Designing a nanobody against a putative RNA-directed DNA polymerase

The target is a 92-residue sequence, possibly a single domain, from a putative RNA-directed DNA polymerase of the 50 kb inversion clade. The binder is a 123-residue nanobody, numbered sequentially rather than by an antibody scheme. All structures and outcomes here are computed, not measured, and real binding may differ.

Target: MSKFDIEKFDGKISFSIWRVQMRVVLIQSRLKKVLDGKSKKPTSMTDDQWDELDEKTLSSIQLCLSNEVLLEVANKETVAALWLKLETLYMT

Starting nanobody: QVQLQESGGGLVQAGGSLRVSCAASGRVSSIWVTAWFRQAPGKEREFLAAMFRSGRTHYGDSVRGRFTISRDYAKNSVDLQLDGLRPEDTAVYYCAASLINLLEFSEEYYHYWGQGTQVTVSS

Predicted complex (target, then binder):
Amino acid sequence: MSKFDIEKFDGKISFSIWRVQMRVVLIQSRLKKVLDGKSKKPTSMTDDQWDELDEKTLSSIQLCLSNEVLLEVANKETVAALWLKLETLYMT
Amino acid sequence: QVQLQESGGGLVQAGGSLRVSCAASGRVSSIWVTAWFRQAPGKEREFLAAMFRSGRTHYGDSVRGRFTISRDYAKNSVDLQLDGLRPEDTAVYYCAASLINLLEFSEEYYHYWGQGTQVTVSS
């Protein structure tokens, strides 16, 4: 399991700062496209490969969230859906 | 908030079987993984099996083939069937839940724990 070295987002620290840090880590891991959803899947990648990448990325982002935040996004089953919900709840 | 309650522990003779159940209440739809652990006196907590929201299962190496995790939809529980029990299976059996779609099953990844149910296997 990939583990990012980033402060957990708890709904109390600045989401805008945490968001930048998270995006930088995902760019460095070549995972930024997963945030944008399946429309950004490379043509060289199968749907099954995309789904596996999305699942692993989802797990990694969830590890960077506190229990309280996890409860608010628990029903989001893709990275794109999770990310959109976080932005909706916390980006002001 | 999620609450977990184990049941079904007790005393059983070697070679016997027992079914332990984990009932979840509260924000149950937030649970991604429900798992069973055990802890014998003086030992570290040991992962046994996990049930994912999707129905996928994963077993620890030491119990593969002897223990079976399943979901009981009538009771809304995640159960662990313990077959071929031996005295060394004596332990407190714990239910745990994670809010994360886990790829690793170490105990630090679980957010909620039950109080445990004692399983004692006599010779």

The site is a helical surface running from Glu55 to Leu71, with the following loop from Ala74 to Glu77. Its middle is largely hydrophobic, with acidic residues at both ends. The nanobody's CDR3 covers the helices, chiefly through Leu99, Ile100 and Asn101. In CDR1, Trp32 lies against the target's Leu58 and Glu77, while in CDR2, Arg53 and Arg56 form salt bridges with Glu77 and Glu55, respectively. Each round changes the baseline, the best design so far.

1. I100Y/L103W/E104M/Y109I is strongly disfavored by the calculation. The variant cannot be placed reliably, so its contacts are unknown. In the baseline, Ile100 rests against the target's Gln62, Leu63 and Leu70, and Leu103 against Met1, Lys56 and Ser59. Larger rings may not fit there, but Glu104 and Tyr109, which contact the target's Met1 and Leu63, change too.

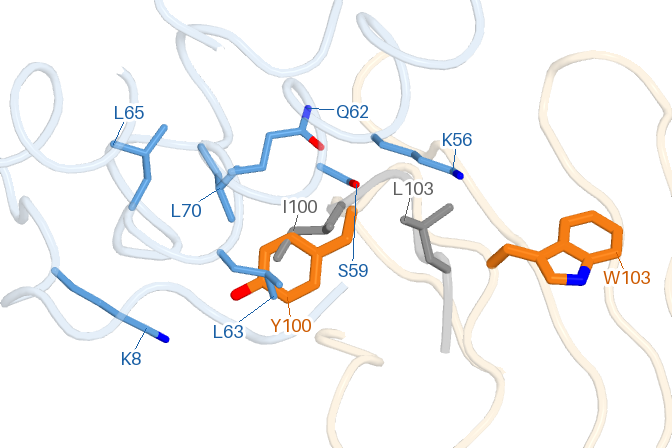
I100Y and L103W near target Ser59, Gln62, Leu63 and Leu70, with old side chains gray, new ones orange and target residues blue. In every panel, a dashed line is a polar contact in that particular model; the text counts only contacts that most of the models share.

2. With R27N/L102K, predicted affinity falls sharply, and the binding mode becomes uncertain. Arg27 had hydrogen-bonded to the backbone of the target's Leu71, and Leu102 only grazed Met1. The pair shortens one side chain and puts a charge on the other, and their effects cannot be separated.

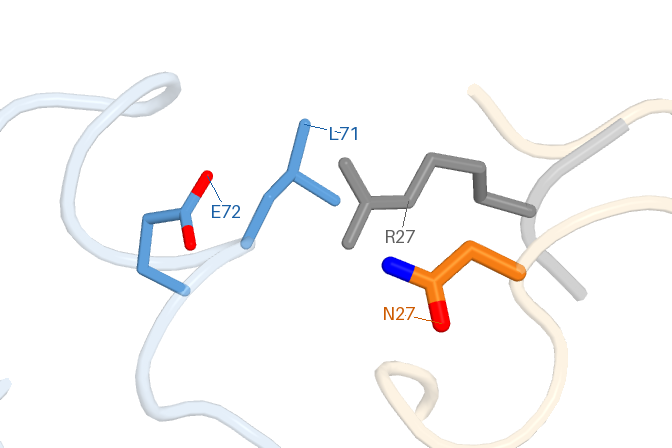
R27N near target Leu71 and Glu72.

3. S30V raises predicted affinity and becomes the baseline. Ser30 in CDR1 hardly reached the target's Leu71 and Ala74, whereas valine nestles against both. A small hydrophobic side chain probably suits these nonpolar neighbors better than a hydroxyl does. Elsewhere, His111 loses its packing against the target's Asn67 but keeps its hydrogen bond.

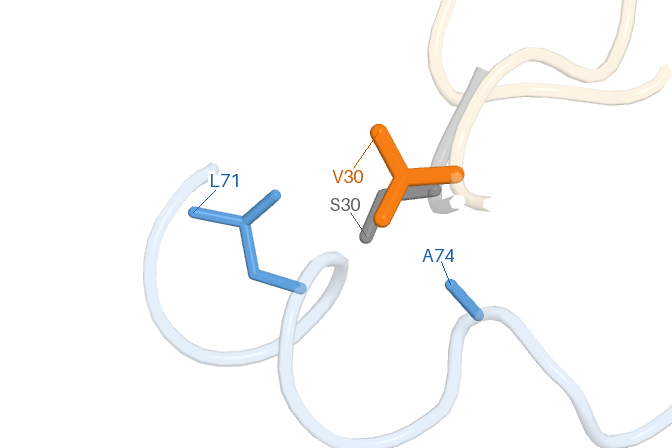
S30V beside target Leu71 and Ala74.

4. V30P is heavily disfavored by the calculation. Proline meets the target's Leu71 and Ala74 just as valine does, so the contacts do not explain the result. Its ring restricts the backbone and removes an amide hydrogen, which may strain CDR1.

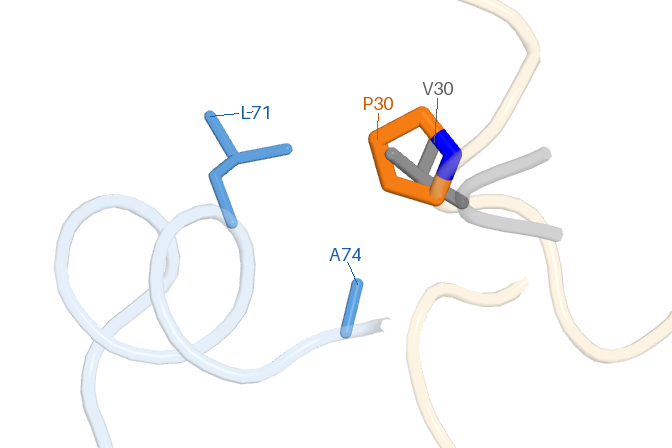
V30P beside target Leu71 and Ala74.

5. I31L/L102A is favored, and both changes are carried forward. Residue 31 makes no lasting target contact in either form, and residue 102 only brushes the target's Ser59 before and after. Trp32 even loses a hydrogen bond to the backbone of the target's Ala74. The contacts offer no explanation, although an effect on loop shape is possible.

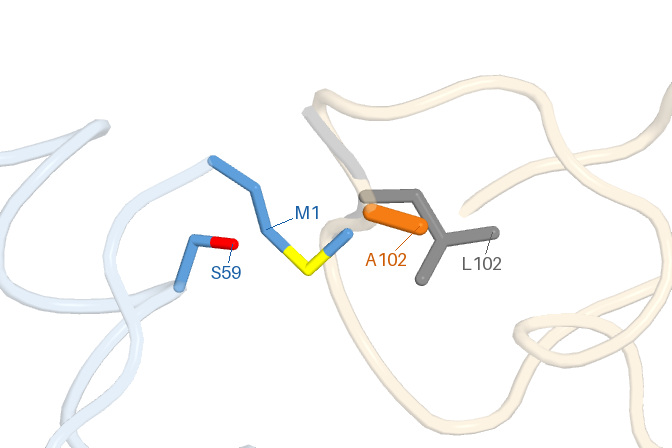
L102A near target Met1 and Ser59.

6. Predicted affinity drops steeply with S29G/V30E/N101Q/E104V. No dependable complex emerges. Glutamate puts a charge where Val30 met the target's nonpolar Leu71 and Ala74, and glutamine lengthens Asn101, which hydrogen-bonded to Glu55. Either could be costly, whereas Ser29 and Glu104 have little or no target contact to lose in this baseline.

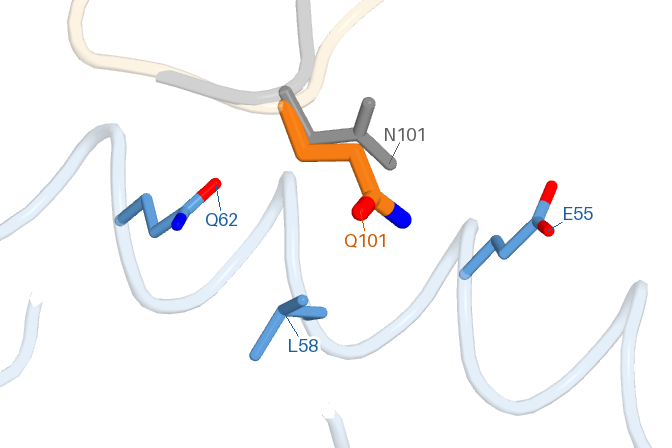
N101Q near target Glu55, Leu58 and Gln62.

7. The calculation strongly disfavors L99G/I100L. The nanobody's position on the target is left unresolved. Glycine removes the side chain that covered the target's Asn67, Leu70 and Leu71, while leucine shifts the branching of the one that met Gln62, Leu63 and Leu70. Disturbing this hydrophobic center is a likely cause, though neither change is tested alone.

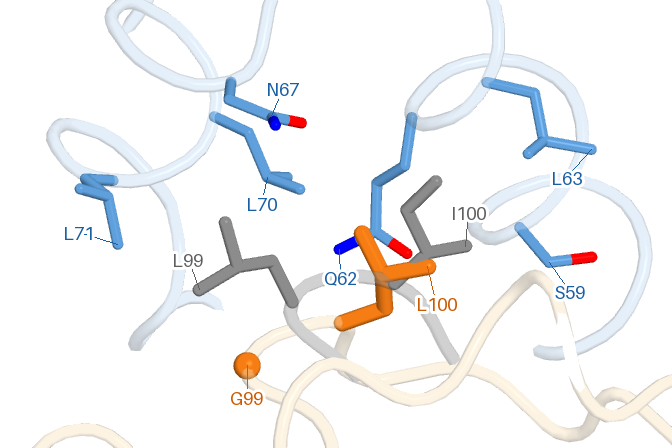
L99G and I100L near target Gln62, Leu63, Asn67, Leu70 and Leu71.

8. S29R/Y109K brings a large fall in predicted affinity. Arg29 only skims the target's Ala74, as serine did, but Lys109 gives up tyrosine's contact with Leu63. Leu99 also loses the target's Asn67, and Leu103 loses Lys56 and Ser59, although Trp32 regains its bond to Ala74. The aromatic ring may help to seat CDR3 as a whole.

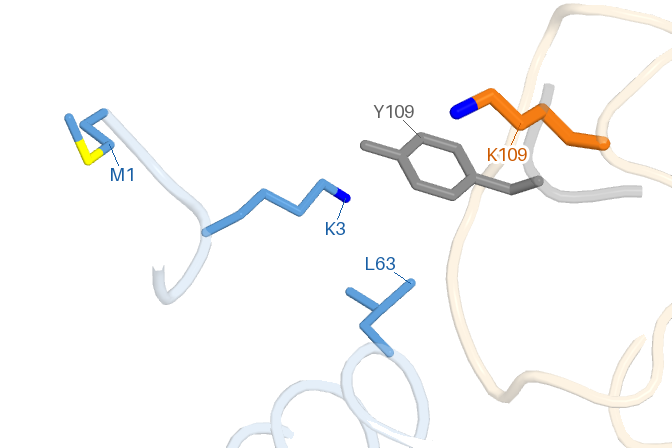
Y109K near target Met1, Lys3 and Leu63.

9. Y110F leaves predicted affinity essentially unchanged, and the baseline stays. Neither ring makes a persistent contact with the target, so the tyrosine hydroxyl appears dispensable.

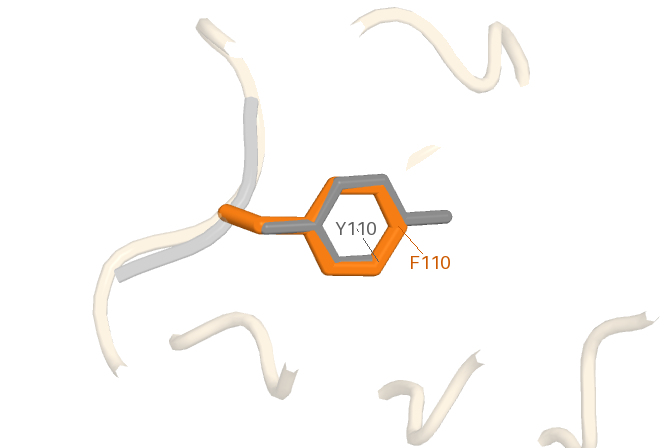
Y110F, with no target residue close enough to be drawn.

10. F52R/S54N/N101L/Y110F is favored by the calculation and becomes the baseline. Phe52 had no stable target contact, but Arg52 joins Arg56 in pairing with the target's Glu55, which Asn54 now touches lightly. Leu101 trades asparagine's hydrogen bond to Glu55 for packing against it, and keeps its backbone hydrogen bonds to Ser59 and Gln62. Phe110 remains out of contact and made no difference alone. The added salt bridge and packing are plausible sources of the gain, but neither is isolated.

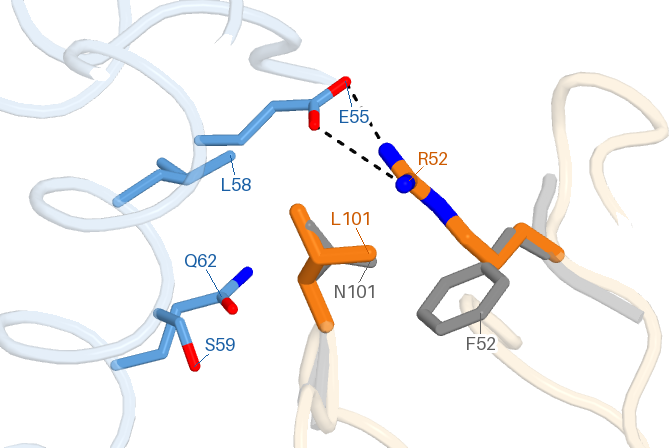
F52R and N101L near target Glu55, Leu58, Ser59 and Gln62.

11. R27Y/L101G lowers predicted affinity greatly. Tyr27 loses arginine's hydrogen bond to the target's Leu71, while Trp32 recovers its bond to Ala74. Gly101 keeps the backbone bonds to the target's Ser59 and Gln62, but has no side chain to lay against Glu55. Glycine may also leave CDR3 too flexible.

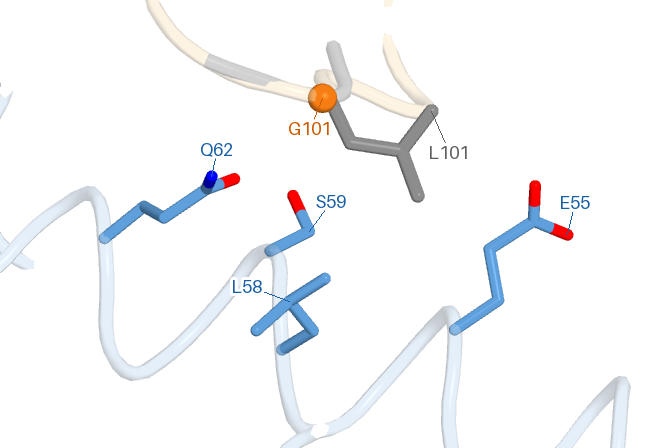
L101G near target Glu55, Leu58, Ser59 and Gln62.

12. H111W is disfavored. His111 hydrogen-bonds to the target's Asn67, whereas tryptophan only lies against it. An amide side chain offers both a donor and an acceptor, so a well-placed polar partner probably serves it better than a broad ring.

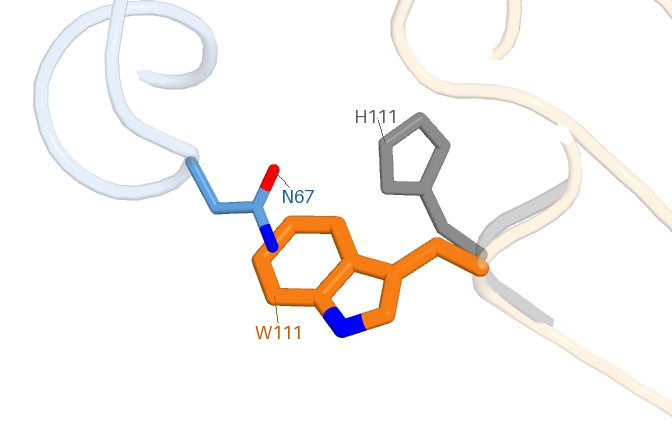
H111W beside target Asn67.

13. R27M makes no appreciable difference to predicted affinity and is not kept. Methionine loses the hydrogen bond to the backbone of the target's Leu71 and gains no contact in return. That bond therefore seems to contribute little, and its loss alone is unlikely to explain rounds 2 and 11.

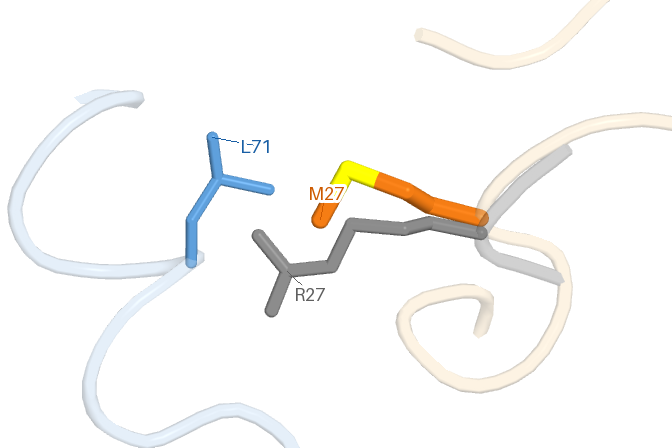
R27M near target Leu71.

14. V30L/R56F/I100G/Y109K is strongly disfavored by the calculation. The model settles on no trustworthy arrangement. The changes remove Arg56's charge opposite the target's Glu55, strip Ile100 and Tyr109 of the groups that covered Leu63, and enlarge the residue beside Leu71 and Ala74. Any of these could contribute.

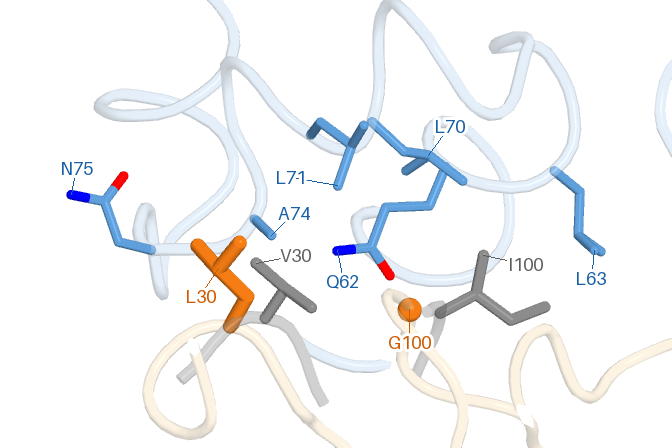
V30L and I100G near target Gln62, Leu63, Leu70, Leu71 and Ala74.

15. Predicted affinity falls a long way with R27W/R52A/L103N/H111Y. Trp27, Ala52 and Asn103 lose their predecessors' contacts with the target's Leu71, Glu55 and Ser59, respectively. Tyr111, like tryptophan in round 12, leans on the target's Asn67 without a hydrogen bond. The losses probably add up, though their shares are unknown.

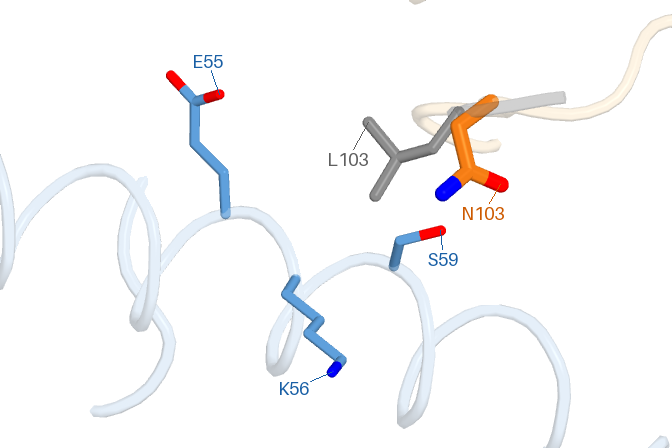
L103N near target Glu55, Lys56 and Ser59.

16. The calculation disfavors A102G. Both residues make only glancing contact with the target's Ser59, so the contacts do not account for the difference. Glycine's greater backbone freedom may make CDR3 harder to hold in its bound shape.

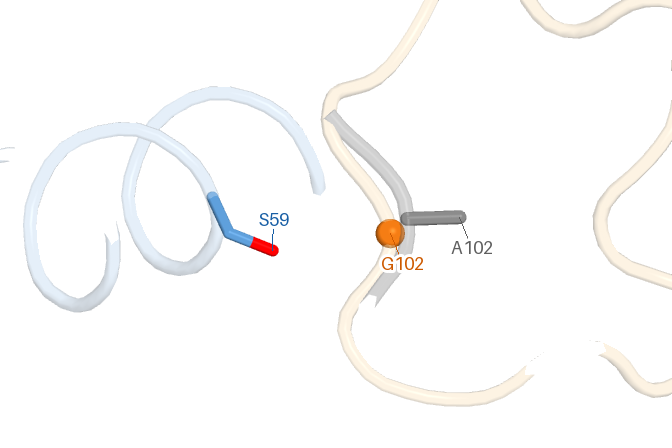
A102G near target Ser59.

The best design is the baseline from round 10, carrying S30V/I31L/F52R/S54N/N101L/L102A/Y110F. Its interface is modelled with confidence, and its predicted affinity is far above that of the starting nanobody.

Final nanobody: QVQLQESGGGLVQAGGSLRVSCAASGRVSVLWVTAWFRQAPGKEREFLAAMRRNGRTHYGDSVRGRFTISRDYAKNSVDLQLDGLRPEDTAVYYCAASLILALEFSEEYFHYWGQGTQVTVSS

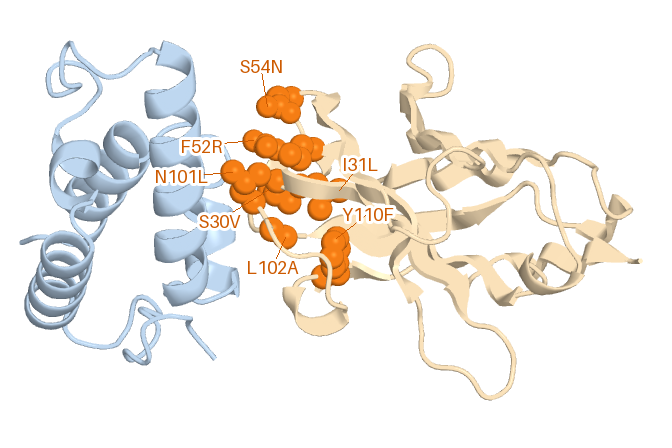
The final complex, with the target pale blue, the nanobody pale orange and side chains that differ from the start as orange spheres.

For this target, the predictions favor a hydrophobic center with polar partners around it. The nanobody's Leu99, Ile100 and Tyr109 cover the patch around the target's Leu63, Leu70 and Leu71, and Val30 extends the cover to Ala74. Trp32 meets the target's Leu58, Lys76 and Glu77. The preferred design sets Arg52 and Arg56 against the target's Glu55, and Arg53 against Glu77. Leu101 adds packing at Glu55 and backbone bonds to Ser59 and Gln62, while Leu103 rests on Ser59. Opposite the target's Asn67, hydrogen-bonding His111 is favored over tryptophan. Nanobody positions 27 and 110 tolerate methionine and phenylalanine, respectively.

The predictions argue against proline at nanobody position 30 and glycine at 102. Less certainly, because these changes came in groups, they also discourage glycine at 99 to 101, bulky rings at 100 and 103, and charged residues at 30 and 109.